# Reading a Greasy Patch with a Charged Rim: Substitutions Against a PX Domain

What does this site ask of a binder? The target is a PX domain-containing protein from Entamoeba histolytica; the sequence shown may be one domain of it. The surface in question sets oily residues (L5, F7, I29, P92, L96) beside polar or charged ones (N30, R34, Q98, D105). A binder has to cover the oily part without stranding the polar groups at its edge.

Target: MNGILGFDIKVTQFTQIEKVDYYQIELFINGIKRKQILRRYNDLSKFNEELTNKFGNLIPSFPPATVYFIKPTQEQRMVDFQIYFSGICLHPEVCLSQELASFFDSNN

The binder is a 79-residue helical miniprotein. At the start, its L9 and L13 on helix 1 and its Y64 and I68 on helix 5 meet the oily residues, while S60, Y61 and E67 on helix 5 bond to the target's D105, Q98 and R34.

Starting binder: MKKEEEEKLFKKLLKLLKKESPKLYKLVKKIIKNPENYKSDPDKYNKEIKDLAKDNKVPSYIEYSAEIAFNLALRLKKQ

Structure prediction before any mutation:
Amino acid sequence: MNGILGFDIKVTQFTQIEKVDYYQIELFINGIKRKQILRRYNDLSKFNEELTNKFGNLIPSFPPATVYFIKPTQEQRMVDFQIYFSGICLHPEVCLSQELASFFDSNN
Amino acid sequence: MKKEEEEKLFKKLLKLLKKESPKLYKLVKKIIKNPENYKSDPDKYNKEIKDLAKDNKVPSYIEYSAEIAFNLALRLKKQ
């Protein structure tokens, strides 16, 4: 069950730009899409570091870059990132933070 | 999350709005007094929040907080 606030984050597709995988991440509030961004693994990893520094164990485990020395497929990474963001949506303190909002307001 | 937790969150959001955007706070309070004006037309509420946030250059997290507070106000009033 995602966010009790109507706050919802969906990882909806991936695309490749200059041979780098980017993931489309969409923010919904009360069922209405408010933001759509593209992020690569390293961007999400940096975001996770920032969030974990502030919120500690409220933040779900971030998907590792490799599993058994193998890079996950784009499809598996979409699932992993969706699980990660769904876990974030369980915590109102994180959902309504400046850090999360700035992440979605960033042009990168 | 259950009603008691929703009420706590709603109070936190009202406190945040009162501090950071008194105009959005007043809008949410207006909705609480007359929820029937907004239950059948959620576009009216979204437009009012959006316009107010734009006109006053309200940070996104405050705008989102107002939208969530509105939804909580409507859900809590049903009960």

Structures and binding effects alike are computed from models, not measured, so each outcome here is a prediction. Every substitution is in the binder, and each design is compared with the parent sequence, the best one so far.

## N46T, S60K, Y61H, Y64N

What happens when helix 4 takes N46T while helix 5 takes S60K, Y61H and Y64N?

Result: The design ranks lower than the parent sequence, which stays unchanged. In the parent, S60 hydrogen-bonds to the target's D105, Y61 bonds to and rests on Q98, and Y64 covers L27, I29 and A101; N46 only grazes I32 and R34. The model finds no clear placement for the new design. Trading the large aromatic Y64 for a small polar residue may cost oily contact, but four changes came together and none can be singled out.

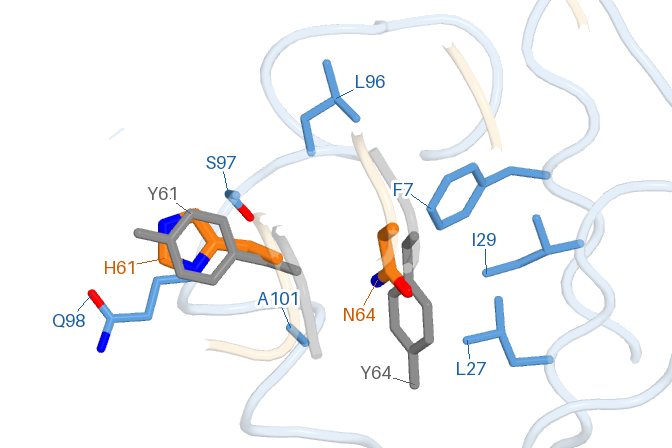
Close-up of Y64N and Y61H, with old side chains gray, new ones orange and the target's F7, L27, I29, L96, S97, Q98 and A101 blue. These views use one predicted model apiece and draw its polar contacts as dashes; some don't hold up in repeat predictions, and the text doesn't count them.

## Y61H

What does Y61H do on its own, on helix 5?

Result: A predicted gain, and the parent sequence now carries H61. The tyrosine's hydrogen bond to the target's Q98 is gone, yet the histidine still rests against Q98 and also reaches S97. A smaller ring that is both aromatic and polar probably suits these two polar neighbors. Since this change helps alone, the previous loss more likely comes from its companions.

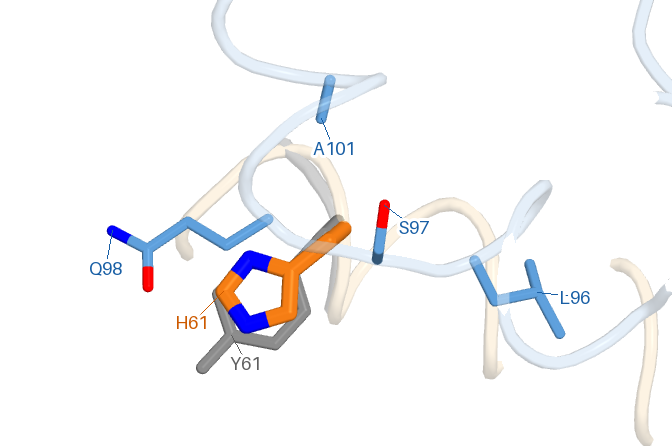
Close-up of Y61H beside the target's L96, S97, Q98 and A101.

## L9W, I68Y, N71V, L72W

Can larger aromatic side chains serve here, with L9W on helix 1 and I68Y and L72W on helix 5, alongside N71V?

Result: The predicted effect is strongly negative, and the parent sequence stands. Before the change, L9 lies on the target's P92, I68 and L72 cover L5, and the side chain of N71 hydrogen-bonds to the backbone of L5 while touching N30. Afterward no reliable pose emerges. Valine's side chain cannot make the hydrogen bond that N71 made, which may contribute, though the bulky aromatics could matter as much.

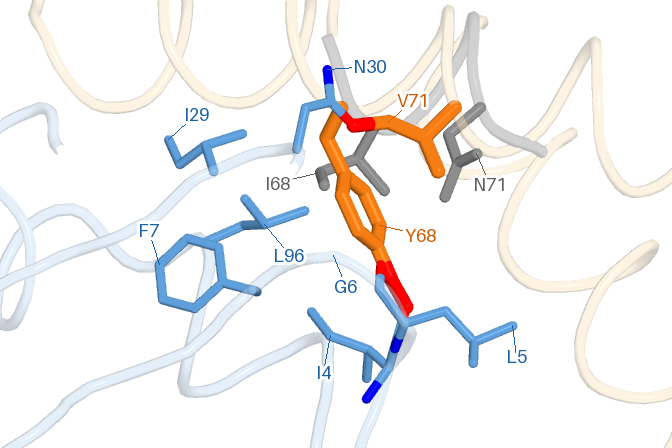
Close-up of I68Y and N71V near the target's I4, L5, G6, F7, I29, N30 and L96.

## L9V, S60V, E63K, N71Q

How does the binder respond to L9V on helix 1 together with S60V, E63K and N71Q on helix 5?

Result: Far inferior by the score, so nothing is carried forward. The parent's L9 meets the target's P92, S60 hydrogen-bonds to D105, and N71 bonds to the backbone of L5; E63 has no steady partner. The model no longer places the binder clearly. One plausible cost is at position 60, where valine's side chain cannot hydrogen-bond to D105, but the set does not isolate it.

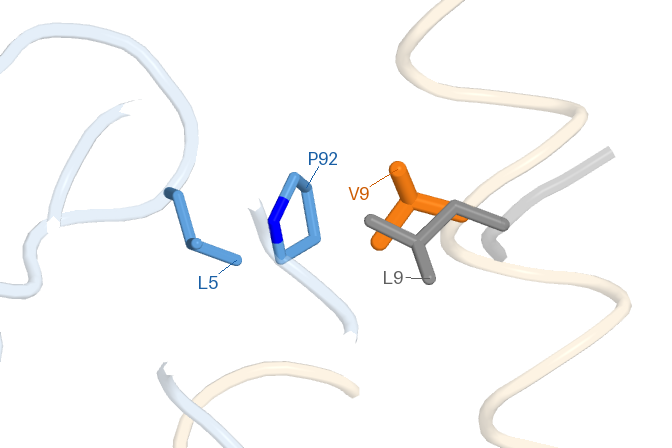
Close-up of L9V beside the target's L5 and P92.

## K50D, L52V, Y64N, E67L

What if helix 4 takes K50D and L52V, while helix 5 takes Y64N and E67L?

Result: This design ranks higher, and all four substitutions join the parent sequence. K50 had no steady contact; D50 forms a salt bridge with the target's R34. E67 gives up its own salt bridge to R34, but L67 still covers I29, now lies against R34 too, and keeps its backbone hydrogen bond to N30. N64 holds I29 but loses L27. Elsewhere I68 gains F7, and H61 lets go of S97. Position 52 touches nothing steadily before or after. An acid opposite a positive arginine is a sensible match, though credit belongs to the group.

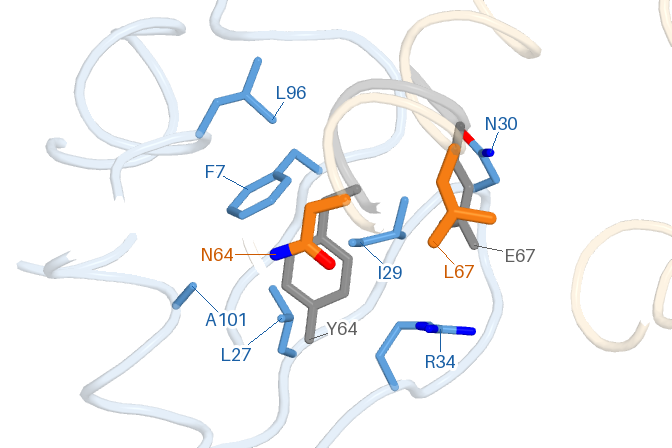
Close-up of Y64N and E67L near the target's F7, L27, I29, N30, R34, L96 and A101.

## D43E

Does one extra carbon matter at position 43 of helix 4, in D43E?

Result: Hardly; the predicted effect is neutral, and the parent sequence keeps D43. The aspartate only brushes the target's I32, whereas the glutamate settles against it. A charged side chain probably gains little from an oily neighbor, which would fit the flat outcome.

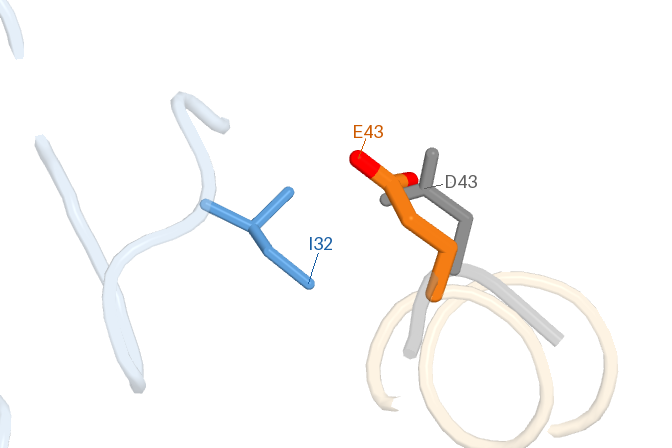
Close-up of D43E beside the target's I32.

## N46E, D50E, H61F, I68L

Are close relatives tolerated, with N46E and D50E on helix 4 and H61F and I68L on helix 5?

Result: A large predicted loss leaves the parent sequence as it was. There, N46 rests on the target's I32 and hydrogen-bonds to R34, D50 pairs with R34, H61 lies on Q98, and I68 covers F7 and L96. The new design has no dependable pose. D50E keeps its negative charge, so lost charge is not an obvious cause; the contacts do not show which change does the harm.

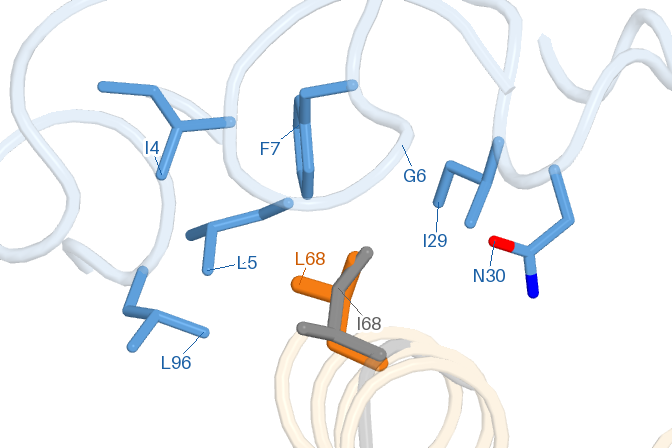
Close-up of I68L near the target's I4, L5, G6, F7, I29, N30 and L96.

## N46Q, H61I, N71L

What follows from N46Q on helix 4 with H61I and N71L on helix 5?

Result: The design falls far below the parent sequence and is set aside. The contacts at stake are N46 with the target's I32 and R34, H61 with Q98, and N71 with N30 and the backbone of L5. None can be traced in the new design, which lacks a clear placement. Two polar side chains become purely oily ones, and that may suit the polar Q98 and N30 poorly.

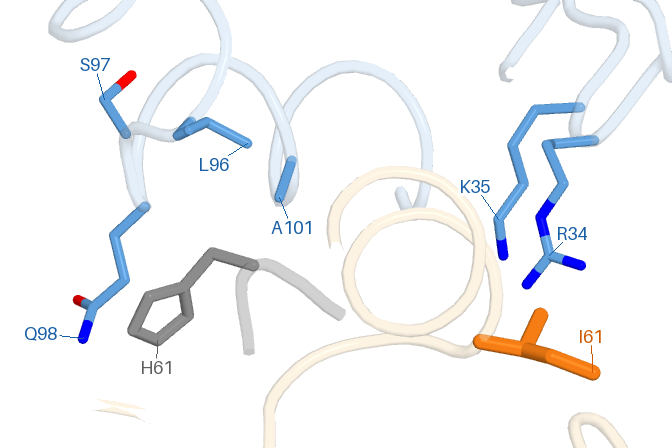
Close-up of H61I, the variant laid onto the earlier design's pose, with the target's R34, K35, L96, S97, Q98 and A101.

## L9E, H61M, S65D, N71D

Can acids work at these positions, with L9E on helix 1 and S65D and N71D on helix 5, plus H61M?

Result: By the score, the answer is strongly negative, and the parent sequence is retained. Its L9 sits on the target's P92, H61 on Q98, and N71 bonds to the backbone of L5, while S65 scarcely meets L96. The changed binder is not placed with any assurance. A charged glutamate is a poor replacement for leucine against oily P92, a likely but unproven contributor.

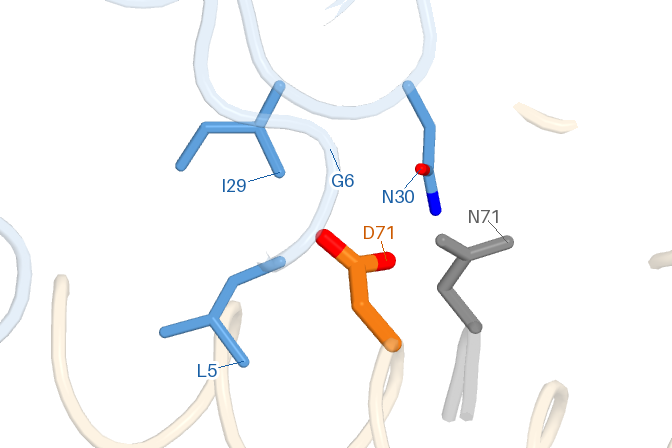
Close-up of N71D near the target's L5, G6, I29 and N30.

## D50K, H61Y, S65A, L67E

What if D50K and L67E exchange charge and oil around the rim, with H61Y and S65A added on helix 5?

Result: A heavy predicted loss; the parent sequence does not change. D50 had paired with the target's R34, L67 had covered I29 and R34, H61 had rested on Q98, and S65 had only skimmed L96. No trustworthy pose remains. Lysine at position 50 puts positive charge near positive R34, so repulsion is a reasonable suspect, without being isolated.

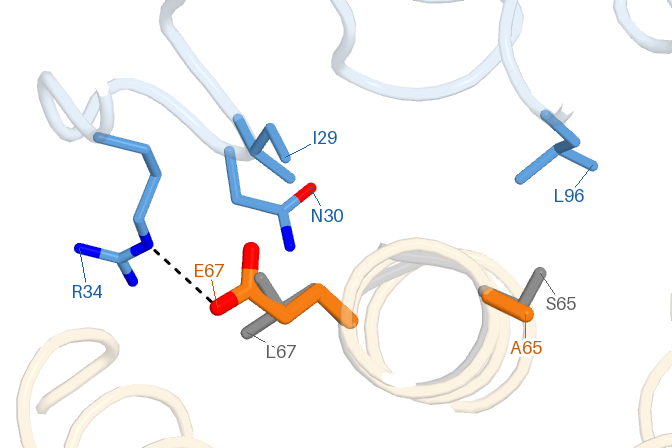
Close-up of L67E and S65A near the target's I29, N30, R34 and L96.

## P42L, N46T, N71E

How do P42L and N46T on helix 4 combine with N71E on helix 5?

Result: The predicted effect is positive, and the parent sequence takes on all three. P42 barely met the target's I32; L42 now covers both I32 and N30. T46 stays on I32 but drops the hydrogen bond to R34, and E71 loses the bond to the backbone of L5, leaving only faint contact. Elsewhere H61 regains S97, and the side chain of R75 hydrogen-bonds to the backbone of I4. The larger oily surface of L42 may offset the lost bonds, though the three changes are not separated.

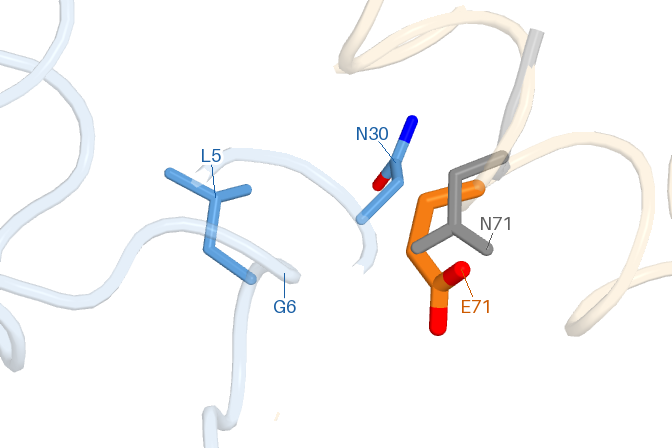
Close-up of N71E near the target's L5, G6 and N30.

## L42K, H61N, L67D

Can polar side chains replace two leucines and a histidine, through L42K, H61N and L67D?

Result: Much lower in the predicted ranking, so the parent sequence holds. K42 loses the target's I32 and only skims N30, while N61 keeps Q98 but not S97. D67 gains a salt bridge with R34 and keeps I29 and the backbone hydrogen bond to N30, yet I68 loses I29 and L96. The added charge pairing apparently does not repay the lost oily contact.

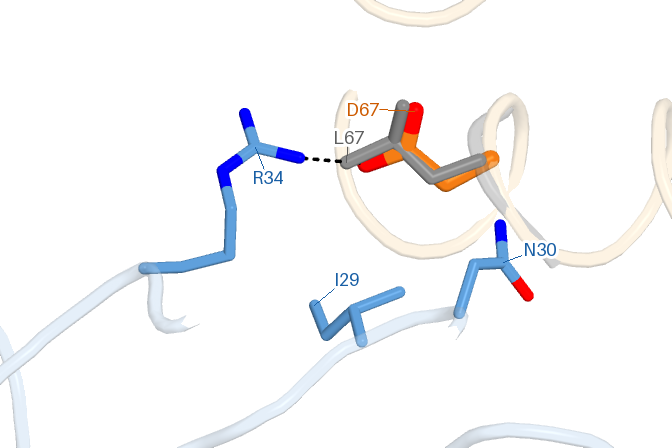
Close-up of L67D near the target's I29, N30 and R34.

## E6I

What does E6I on helix 1 change?

Result: Essentially nothing; the design scores level with the parent sequence, which keeps E6. Neither side chain has a steady contact with the target, which fits the neutral prediction.

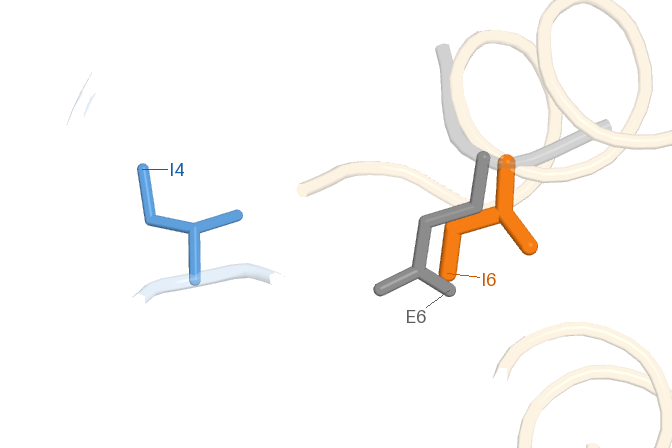
Close-up of E6I near the target's I4.

## L9M, L13F, I68L

Is one oily side chain as good as another, with L9M and L13F on helix 1 and I68L on helix 5?

Result: Not in this combination: a large predicted loss, and the parent sequence remains. Yet the contacts look healthy. M9 keeps the target's P92 and adds L5, F13 keeps L96, and L68 keeps L5, F7, I29 and L96 while adding G6. Only H61's contact with S97 disappears. This list does not explain so large a drop; a poorer fit of shapes is possible but not shown.

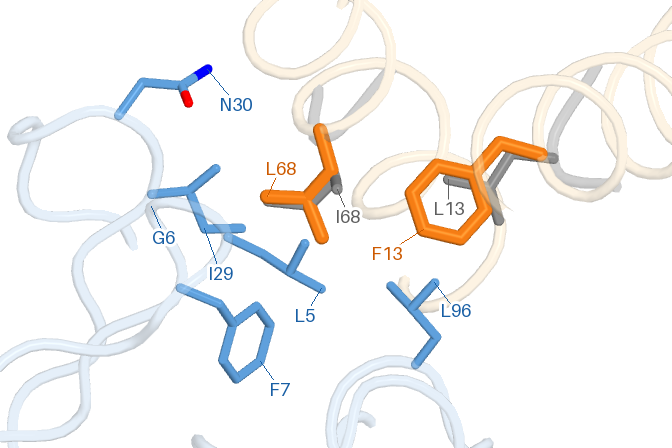
Close-up of I68L and L13F near the target's L5, G6, F7, I29, N30 and L96.

## E71A

How much does the side chain at position 71 matter, tested by E71A on helix 5?

Result: Little, it seems: the predicted effect is neutral, and E71 stays in the parent sequence. The glutamate only grazes the target's L5 and N30, and alanine still grazes N30. L42 loses its contact with I32 in this model, without a clear change in rank. A side chain with so little contact probably has little to lose.

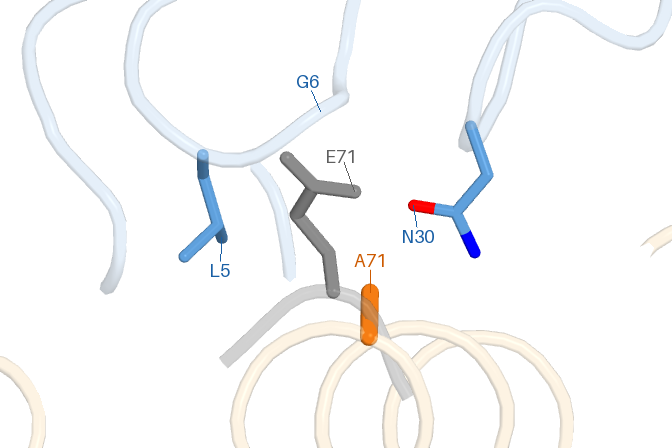
Close-up of E71A near the target's L5, G6 and N30.

## L9F, L42N, E63D, L67N

What happens with L9F on helix 1, L42N on helix 4, and E63D and L67N on helix 5?

Result: The design is far inferior by the score, and the parent sequence is kept. F9 adds the target's L5 and L96 to P92, D63 preserves the salt bridge with R34, and N64 gains a hydrogen bond to R34. Against that, N42 only brushes N30 and I32, and N67 keeps its backbone bond to N30 but loses I29 and R34. Replacing two leucines with polar asparagines probably weakens the oily contact, though L9F may also play a part.

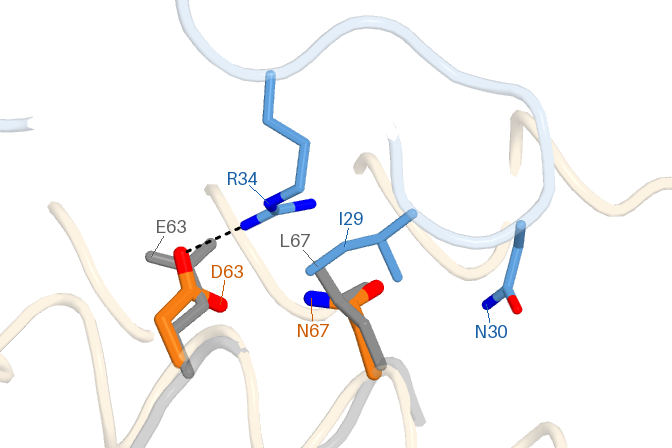
Close-up of L67N and E63D near the target's I29, N30 and R34.

## M1L, S60N, H61I

What do M1L at the chain's start and S60N and H61I on helix 5 do together?

Result: A severe predicted loss, with no change to the parent sequence. In that sequence M1 touches the target's I4, S60 hydrogen-bonds to D105, and H61 rests on S97 and Q98; the new design has no clear pose in which to find them. Isoleucine lacks histidine's polarity and aromatic ring, a possible handicap beside S97 and Q98.

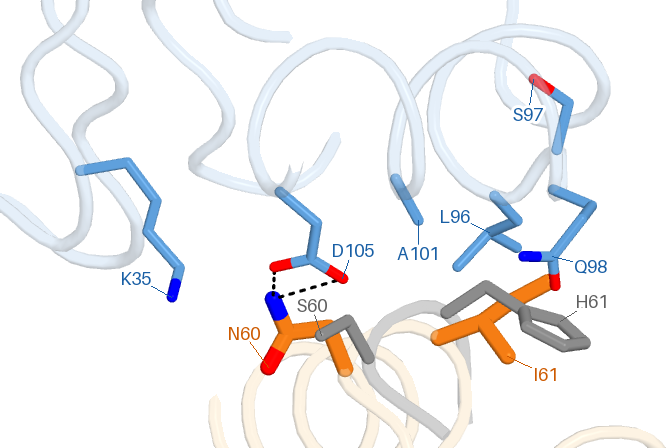
Close-up of H61I and S60N near the target's K35, L96, S97, Q98, A101 and D105.

## D50K, N64Q, E71M, R75D

What if charges flip at both ends of the contact, through D50K on helix 4 and R75D on helix 5, with N64Q and E71M between?

Result: The design ranks far lower, and the parent sequence goes forward intact. D50 pairs with the target's R34, N64 meets I29, and R75 touches L5 and hydrogen-bonds to the backbone of I4; E71 contributes only faint contact. The model offers no firm placement after the changes. Lysine facing R34 again invites repulsion, but the other three substitutions cannot be excluded.

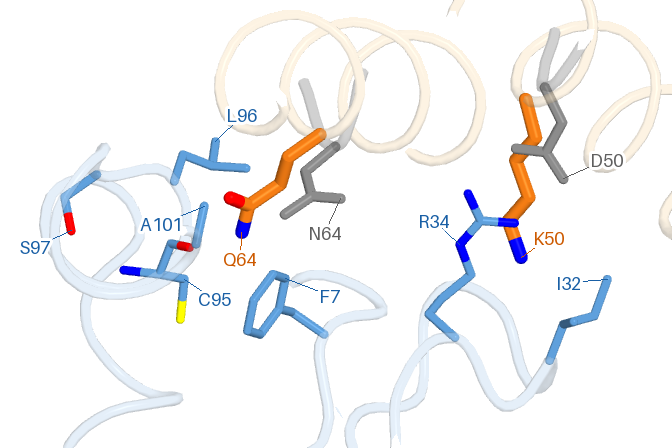
Close-up of N64Q and D50K, the variant laid onto the earlier design's pose, with the target's F7, I32, R34, C95, L96, S97 and A101.

## T46E, H61N, L67K, I68M

How does the interface take T46E on helix 4 with H61N, L67K and I68M on helix 5?

Result: Poorly, with a large predicted loss, so the parent sequence stands. It has T46 on the target's I32, H61 on S97 and Q98, L67 on I29 and R34, and I68 across L5, F7, I29 and L96. The altered binder settles into no convincing pose. L67K places a positive charge near R34, a likely source of strain, though not one tested alone.

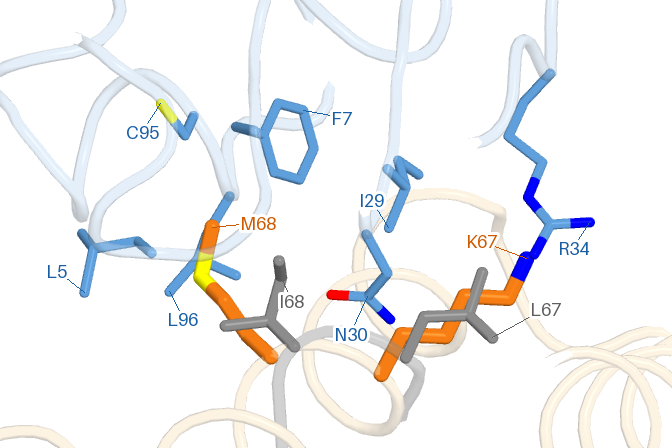
Close-up of I68M and L67K near the target's L5, F7, I29, N30, R34, C95 and L96.

## The best design

Which sequence comes out on top? It is the last parent sequence, carrying P42L, N46T, K50D, L52V, Y61H, Y64N, E67L and N71E. It ranks far higher than the starting design, and its modeled interface is well defined.

Final binder: MKKEEEEKLFKKLLKLLKKESPKLYKLVKKIIKNPENYKSDLDKYTKEIDDVAKDNKVPSHIENSALIAFELALRLKKQ

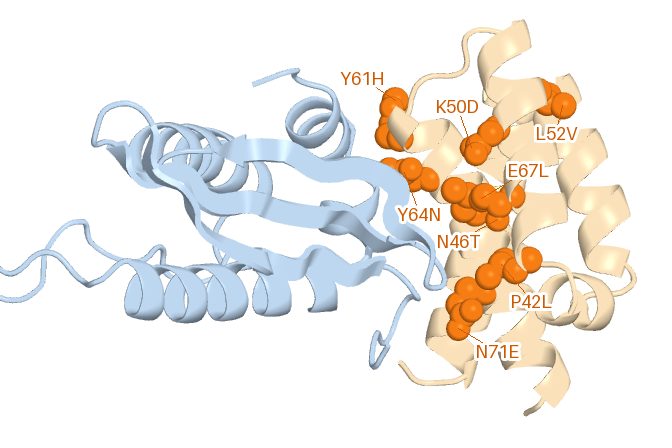
The whole final complex, target pale blue and binder pale orange, with side chains that differ from the start shown as orange spheres.

## What this target wants from a binder

Which positions carry the interface? The predictions favor an oily core: I68 across the target's L5, F7, I29 and L96, L9 on P92, and L13 on L96. Every replacement tried at these three positions sits in a losing group, even oily ones that keep their contacts, so the existing residues are the safer choice, though none was tested alone. L42 and L67 extend the core toward I32 and I29; the polar or charged replacements tried for either leucine also fall in losing groups.

What belongs at the rim? Acids at 50 and 63 suit the target's R34, and lysine at 50 is best avoided. Position 61 gives the clearest lesson, since Y61H helps alone; histidine is favored beside S97 and Q98. S60 is worth keeping for its hydrogen bond to D105, although its replacements were never isolated.

Where is there freedom? Positions 6 and 43 tolerate the single changes tried, and E71 can become alanine at little predicted cost. The hydrogen bond once made by N71 is therefore not essential in the final setting. Overall, the predictions favor keeping the oily center, placing negative charge near R34, and not trading oily contact for polarity, even when a new salt bridge comes with it.